# Side-chain requirements of a minibinder against a GNAT family acetyltransferase

The starting design was a 68-residue minibinder that laid its β-sheet against the helices of a GNAT family acetyltransferase from Bacillaceae and paired its fourth strand with the target's N-terminal strand. All structures and effects on binding described here came from computation, with no experimental measurement.

Target sequence: MEVEVIKGSEEQIDQISDLFNQYRIFYEQQSDLEGATAFIDERLKNKDSVIFLAVNKDRTEAYGFTQLYPSYSSVSMRKIWVLNDLYVTKASRRKGVAQALIAKANTLACETGAKGLALETGENNIHAQKLYESLGFEKEQGIYHYFLTV

Starting design: RNITVISDLGNAESEDDVVRVIIFEDDEDDIRLLFRERMPAADARELIRRLEADPDLDVNVAILRDPQ

In silico complex, binder last:
Amino acid sequence: MEVEVIKGSEEQIDQISDLFNQYRIFYEQQSDLEGATAFIDERLKNKDSVIFLAVNKDRTEAYGFTQLYPSYSSVSMRKIWVLNDLYVTKASRRKGVAQALIAKANTLACETGAKGLALETGENNIHAQKLYESLGFEKEQGIYHYFLTV
Amino acid sequence: RNITVISDLGNAESEDDVVRVIIFEDDEDDIRLLFRERMPAADARELIRRLEADPDLDVNVAILRDPQ
């Protein structure tokens, strides 16, 4: 199987939004294609994120996406990219699509002079953990994550 | 054997341009980095052709593209 990994833009809004809706459903949210489209559109228009999309050569089929948010390590005084979303369709799994998306994200981190890539994954998501560790990610320990609803 | 080849050779403008090649093996319970090198685009295309011709390999190819 051959795929291309491209930077997502408004030209791919429907493909990205469909994958994002599937991603949300995978994480037990209700289907909301209209809301998904509005959210992605805002990210692309405001340039709040970078989206990579795995497609076929003529870009008529999309196999997966990743979305990265810019951040910083204040202590290191360096940019970080947060790999916030990664999703590959069931039919496209085990064909290197996730690895290719992450390789493109790694290239982005290098080209922008970032310290690296950060991500979070569920403790029960053993497949994702093996993937990230095979790519050289190191598991962090000793940190609590707090959230305040306002 | 399930092999994935990742390269930015899609960005090459000539066969002499240096591109990156990354090769993973995906074996049901394990993903291994086998290869990471820079090479001329011509050599990357030849490497991919040789891998695709090997009957013992299931080859997947991913081409990384920059915006035009």
């Amino acid at each position: 199987m051959e795929v291309e990994v491209i930077k997502g833009s408004e030209e791919q809004i429907d493909q990205i939004s469909d994958l994002f809706n599937q991603y949300r459903i995978f994480y037990e949210q209700q289907s909301d294609l209209e809301g998904a489209t509005a959210f992605i559109d805002e990210r692309l228009k405001n340039k709040d994120s970078v989206i990579f999309l795995a497609v076929n050569k003529d870009r008529t089929e999309a196999y997966g996406f990743t979305q990265l948010y810019p951040s910083y390590s204040s202590v290191s005084m360096r940019k970080i990219w947060v790999l916030n979303d990664l999703y590959v369709t069931k039919a496209s799994r085990r064909k290197g699509v996730a690895q290719a998306l992450i390789a493109k994200a790694n290239t982005l981190a290098c080209e922008t002079g970032a310290k690296g890539l950060a991500l979070e994954t569920g403790e029960n998501n053993i497949h994702a953990q093996k993937l990230y560790e095979s790519l050289g990610f190191e598991k962090e320990q000793g940190i609590y994550h707090y959230f305040l609803t306002v | 054997r399930n092999i994935t080849v990742i390269s930015d050779l899609g960005n090459a403008e000539s066969e002499d341009d240096v591109v990156r090649v990354i090769i993973f093996e995906d074996d049901e319970d394990d993903i291994r980095l086998l290869f990471r090198e820079r090479m001329p685009a011509a050599d990357a295309r030849e490497l991919i052709r040789r891998l695709e011709a090997d009957p013992d390999l299931d080859v997947n190819v991913a081409i990384l593209r920059d915006p035009q």

Binder residues Val59, Val61, Ile63 and Arg65 formed backbone hydrogen bonds along target Met1, Val3 and Val5. Beside this pairing, binder Ile6, Phe24, Ile31 and Leu64 covered a helical surface that included target Gln99, Ala100, Ala103, Leu131 and Leu135. Salt bridges joined binder Asp26, Arg65 and Asp66 to target Arg94, Glu4 and Lys104, respectively. Each trial made two changes to the best binder so far, termed the template, and was compared with it.

## The paired strand

Asn60→Gln and Ala62→Met, both in the fourth strand, were predicted to weaken binding. Gln60 lay against target Met1 and Lys95, and Met62 reached target Val3, Gly96, Val97 and Ala100, where alanine had made little contact. However, hydrogen bonds from binder Asn2 to target Arg94 and from binder Val59 to target Met1 were lost, suggesting that the added bulk disturbed the fit.

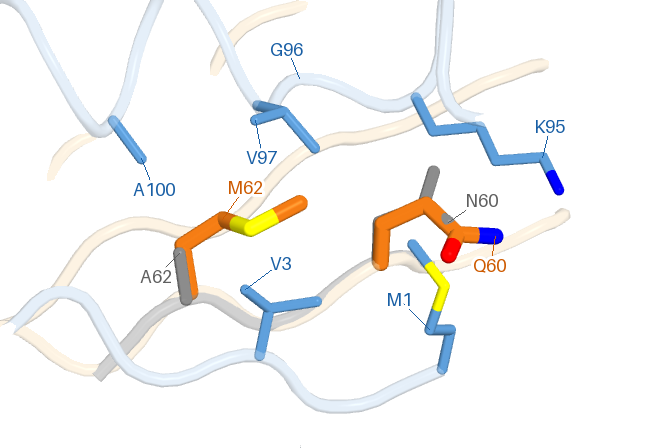
Ala62→Met and Asn60→Gln near target Met1, Val3, Lys95 and Ala100, with old side chains in gray, new ones in orange and target residues in blue. Dashes in these pictures mark polar contacts in a single prediction; the description keeps to bonds found in a majority of the models.

The variant carrying Ile63→Asn and Arg65→Ser ranked worse. Both positions kept their strand pairing, and Asn63 added a hydrogen bond to target Glu2. Serine, however, lost the arginine's packing and salt bridge with target Glu4 and its backbone bond to target Lys104, which probably outweighed that gain.

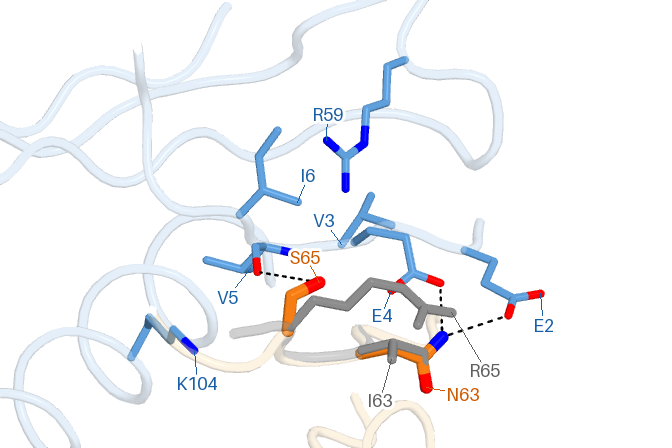
Arg65→Ser and Ile63→Asn beside target Glu2, Glu4, Val5 and Lys104.

## The helical face and adjoining loop

With Ile6→Val and Glu28→Asp, predicted binding was much weaker. In the first strand, Ile6 had spanned target Gln99, Ala100 and Ala103, whereas valine, one carbon smaller, reached only Ala100. Loop residue 28 exchanged a backbone hydrogen bond to target Arg94 for a salt bridge, and binder Asn2 lost its bond to that arginine. Reduced coverage of the helix was a plausible cause.

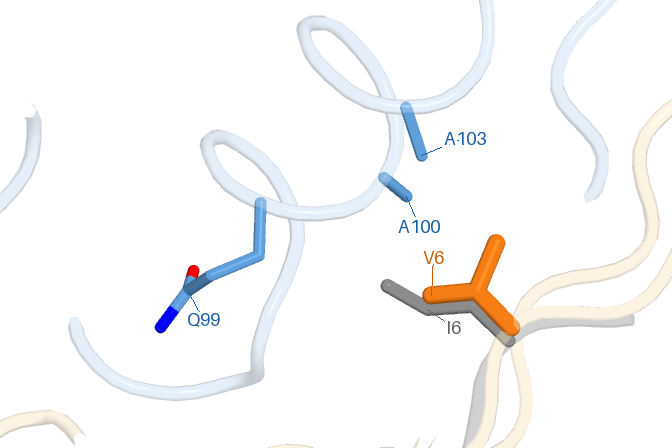
Ile6→Val against target Gln99, Ala100 and Ala103.

Ile6→Met together with Asp27→Phe was computed to be highly unfavorable. Methionine retained the isoleucine's partners, and Phe27 gained a backbone hydrogen bond to target Arg94, which aspartate had only grazed. The contacts did not explain this result.

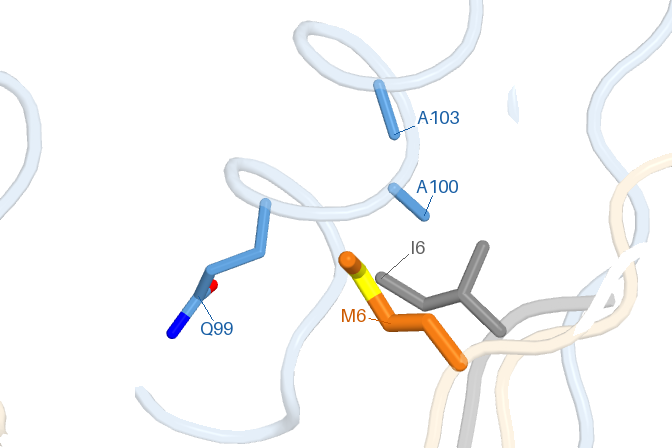
Ile6→Met against target Gln99, Ala100 and Ala103.

Thr4→Asp and Asp29→Asn produced a far poorer predicted binder. Asp4 kept the threonine's contact with target Gly96, bonded to its backbone and reached target Lys95, while Asn29 gained a backbone bond to target Lys130. Packing was lost between binder Ile6 and target Ala103, and between binder Val61 and target Glu2. A carboxylate is costly to shield from water, which may have offset the new bonds.

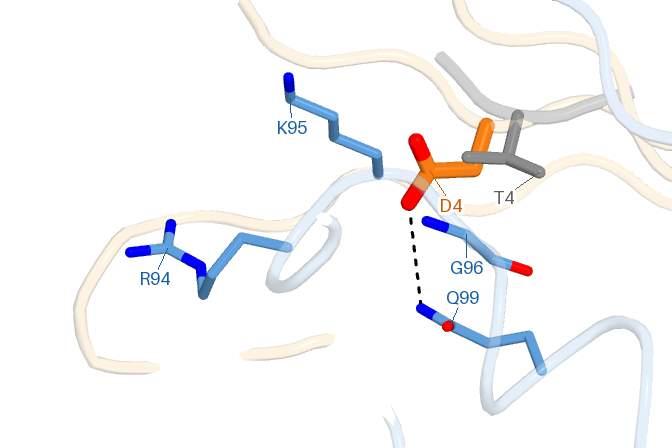
Thr4→Asp beside target Arg94, Lys95, Gly96 and Gln99.

Asn60→Ser and Leu64→Glu were predicted to weaken binding greatly. Leu64 had rested on target Val5, Ala103 and Lys104, bridging strand and helix, but glutamate kept only the lysine. Ser60 largely withdrew from target Lys95, and binder Asn2 and Val59 lost their hydrogen bonds to the target. A charged group probably suited the nonpolar surface beneath position 64 poorly.

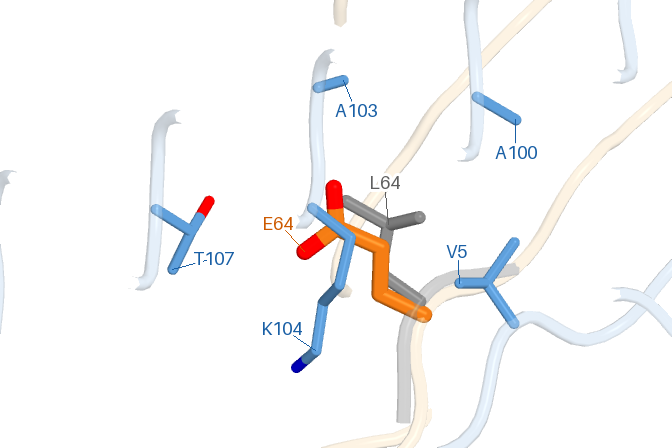
Leu64→Glu among target Val5, Ala100, Ala103 and Lys104.

The trial of Ile31→Ala and Val59→Ala ranked worse than the template. In the third strand, Ala31 replaced packing against target Leu131 and Ser134 with a backbone bond to Ser134, while Ala59 no longer paired with target Met1. Binder Asn2 and Asp26 also lost their links to target Arg94, so the cost may have been spread over several sites.

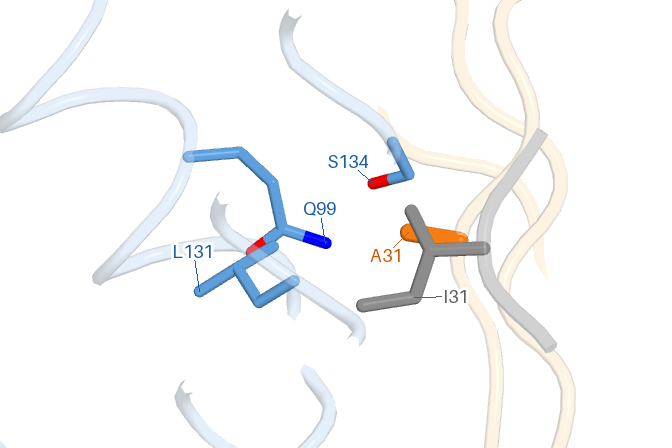
Ile31→Ala near target Gln99, Leu131 and Ser134.

When Ile6→Val was combined with Phe24→Leu, predicted binding was far weaker. The variant could not be placed reliably on the target, leaving its contacts unknown. The original side chains had together covered target Gln99, Ala100, Ala103 and Leu135, and shrinking both plausibly removed too much central packing.

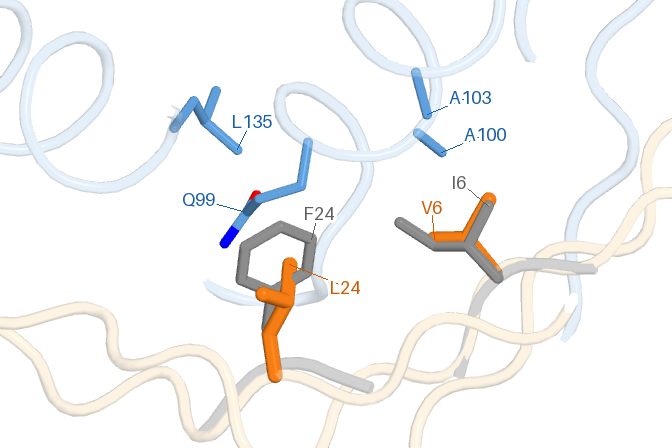
Ile6→Val and Phe24→Leu, overlaid on the template's pose, with target Gln99, Ala100, Ala103 and Leu135.

## The margins of the interface

Ile31→Val and Val61→Thr left predicted binding about the same. Val31 still touched target Leu131 and traded Ser134 for Gln99. Thr61 gave up packing against target Glu2 but kept its backbone bonds. Both replacements were β-branched, a shape suited to strands, which may explain their tolerance despite the loss of the binder's Asp26 salt bridge and Val59 pairing. Neither was retained.

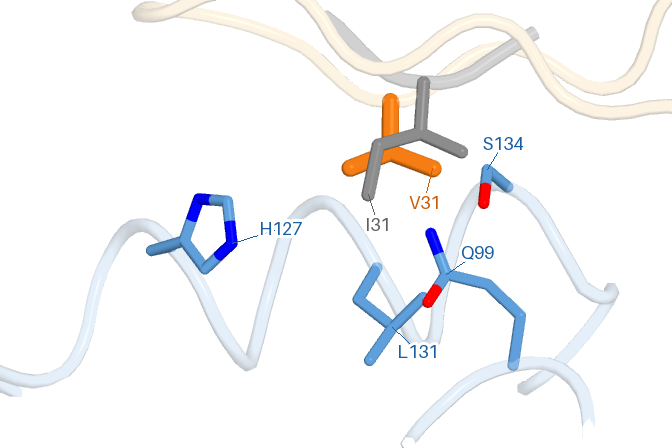
Ile31→Val near target Gln99, His127, Leu131 and Ser134.

Ile63→Thr with Asp66→Asn ranked roughly level with the template and was not adopted. Thr63 preserved the backbone bonds to target Val3 and Val5. Asn66 reduced the salt bridge with target Lys104 to a hydrogen bond but removed a negative charge near target Glu111, effects that may have cancelled.

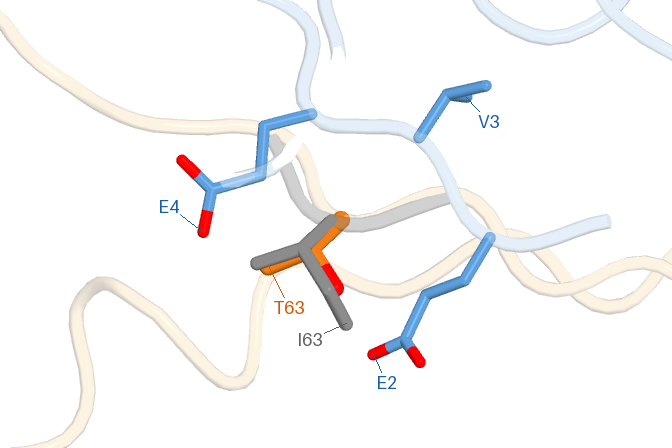
Ile63→Thr alongside target Glu2, Val3 and Glu4.

The loop changes Asp29→Glu and Arg65→Tyr were computed to be unfavorable. Glu29 gained a backbone bond to target Lys130, and Tyr65 leaned on target Ile6 while staying paired with Val5. As with serine at position 65, the salt bridge to target Glu4 disappeared, suggesting that it mattered, although binder Ile6 also lost contact with target Ala103.

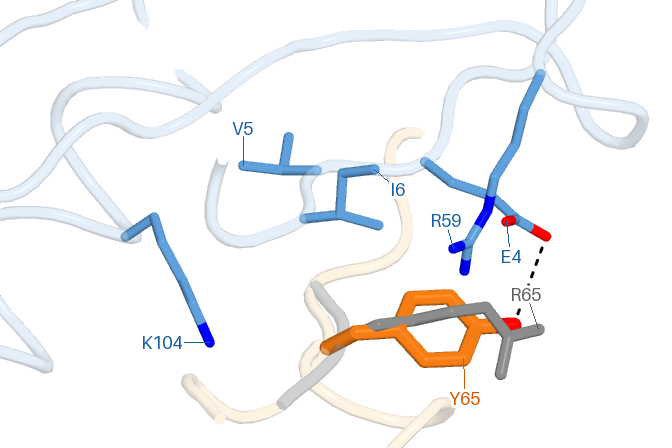
Arg65→Tyr beside target Glu4, Val5, Ile6 and Arg59.

Arg20→Ser and Leu33→Gln were predicted to strengthen binding. In the second strand, Arg20 had hydrogen-bonded to target Thr107, whereas serine made no lasting contact. Position 33, in the third strand, had no persistent target partner before or after. The contacts therefore offered no explanation, and neither change could be credited alone. Both were carried into the new template.

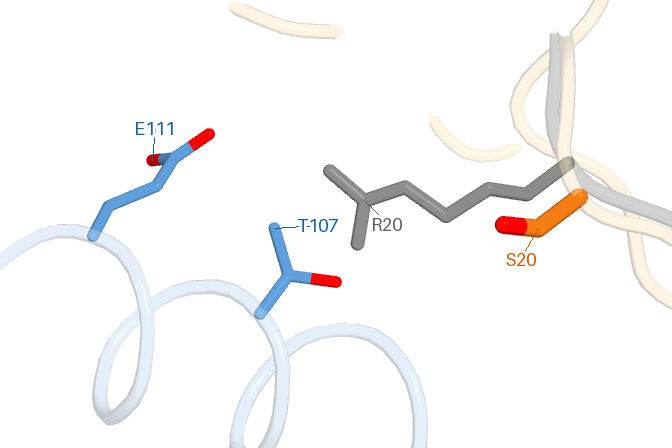
Arg20→Ser near target Thr107 and Glu111.

## The sheet face and fourth strand

Phe24→Ala and Asn60→Asp ranked far worse than this template, and no dependable binding arrangement emerged. Phe24 had covered target Gln99 and Leu135, while Asn60 had rested on target Lys95 and bonded to the backbone of Met1. Removing the ring, the amide's hydrogen-bond donor or both could have been responsible.

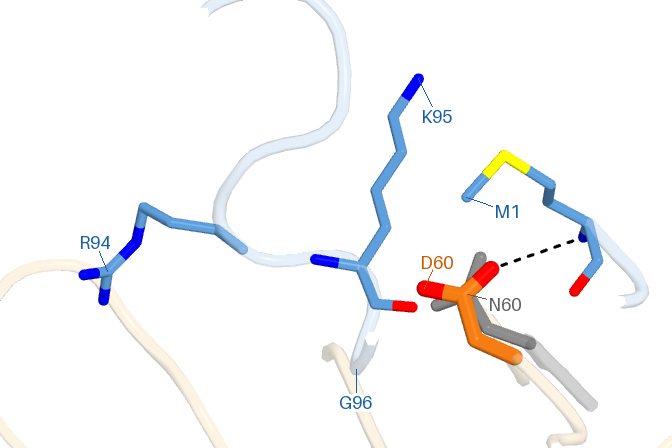
Asn60→Asp with target Met1, Arg94, Lys95 and Gly96.

Phe24→Tyr and Ile63→Thr gave a better predicted binder, which became the template. Tyr24 kept an aromatic ring on target Gln99 and Leu135, and Thr63 maintained the strand pairing. Binder Ile31 shifted from target Leu131 and Ser134 to Gln99. Because Thr63 had appeared in a neutral pair, tyrosine was perhaps the likelier contributor, but no variant isolated it and the contacts showed no clear gain.

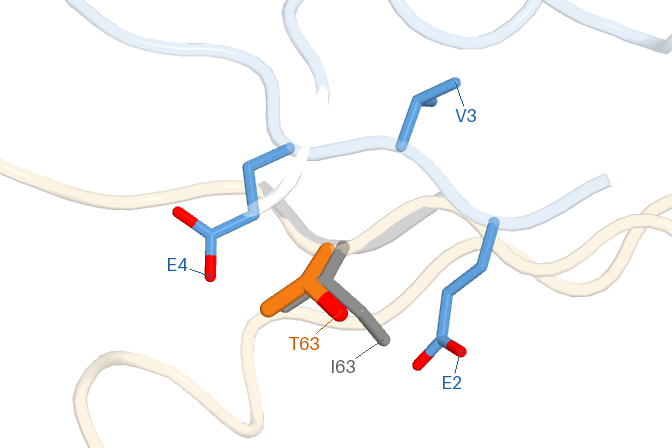
Ile63→Thr opposite target Glu2, Val3 and Glu4.

Predicted binding was much weaker after Asn60→Asp and Leu64→Tyr, and the binder's placement became uncertain. Tyrosine may have been too large for the leucine's site on target Val5, Ala103 and Lys104. However, both variants containing Asp60 had now lacked a reliable placement, so loss of the asparagine was also a credible cause.

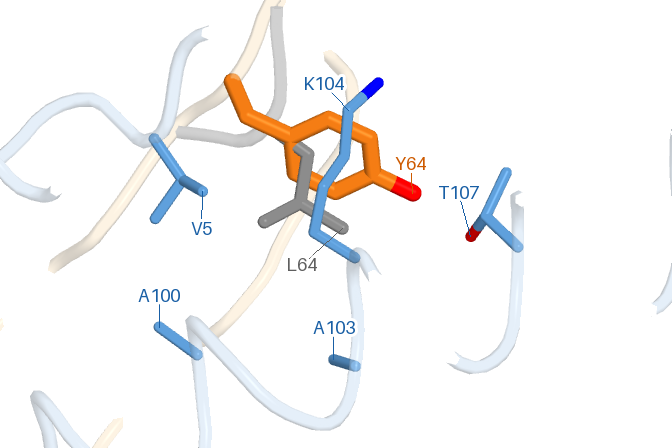
Leu64→Tyr, overlaid on the template's pose, among target Val5, Ala103, Lys104 and Thr107.

Thr4→Ser and Ile6→Ala, both in the first strand, were computed to be strongly unfavorable. Ser4 only brushed target Gly96, on which threonine had rested, and Ala6 kept just a marginal contact with target Ala103. Binder Leu64 gained target Ala100, apparently without compensating. Target glycine and alanine offer little bulk, so the binder probably had to supply it.

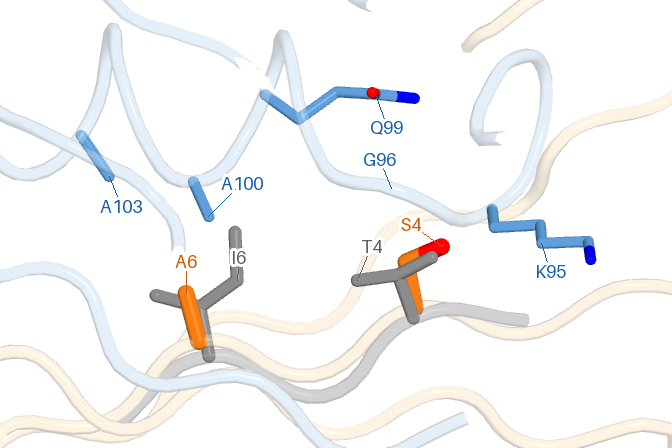
Ile6→Ala and Thr4→Ser facing target Gly96, Gln99, Ala100 and Ala103.

Ile31→Tyr and Asn60→Phe yielded a much poorer predicted binder. Tyr31 added target Leu131 and a hydrogen bond to Arg94, and Phe60 spread over target Met1, Val3, Lys95, Gly96 and Val97. Yet the hydrogen bonds from binder Asn60 and Asn2 to the target backbone were lost. As in the first trial, extra bulk here may have compromised the fit despite broader contact.

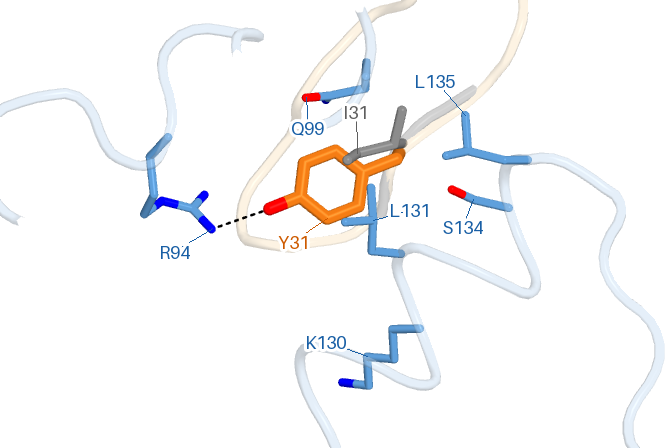
Ile31→Tyr among target Arg94, Gln99, Leu131 and Ser134.

Tyr24→Thr with Pro67→Gln ranked worse. Threonine kept target Gln99 but fell short of Leu135, and Gln67 lost the proline's contact with target Lys7. Binder Ile31 regained target Leu131 and Ser134, but this apparently did not make up for the lost packing.

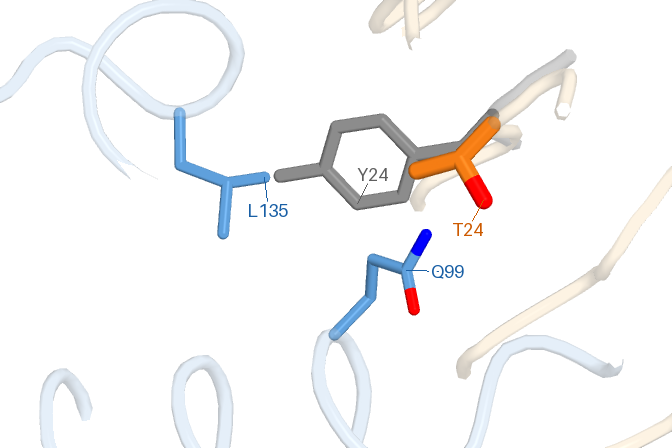
Tyr24→Thr against target Gln99 and Leu135.

## The interface as a whole

The best design carried Arg20→Ser, Phe24→Tyr, Leu33→Gln and Ile63→Thr. It ranked far better than the starting design, and its interface was predicted with confidence.

Final design: RNITVISDLGNAESEDDVVSVIIYEDDEDDIRQLFRERMPAADARELIRRLEADPDLDVNVATLRDPQ

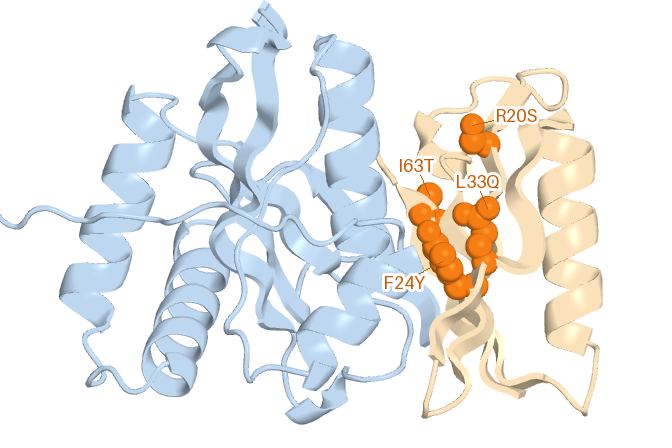
The final complex, with the target in pale blue, the binder in pale orange and side chains that differ from the start as orange spheres.

Because changes came in pairs, preferences at single positions remained inferences. The predictions favored a binder strand paired with target Met1, Val3 and Val5, with β-branched residues, polar or not, at binder positions 61 and 63. Over the helices and adjoining loop, they favored binder Thr4, isoleucine at position 6, leucine at 64, an aromatic ring at 24 and a medium-sized aliphatic residue at 31. At the edges, they favored binder Asn60 beside target Met1 and Lys95, and binder Arg65 opposite target Glu4. Binder Ser20 and Gln33 were jointly preferred, although neither held a target contact.

The changes to avoid, according to the predictions, were replacing binder Ile6 with smaller residues or methionine, removing the ring at 24, placing an acid at 4, 60 or 64, and adding bulk at 60, 62 or 64. Additional contacts repeatedly failed to improve predicted binding when existing packing or hydrogen bonds to the target backbone were lost in exchange.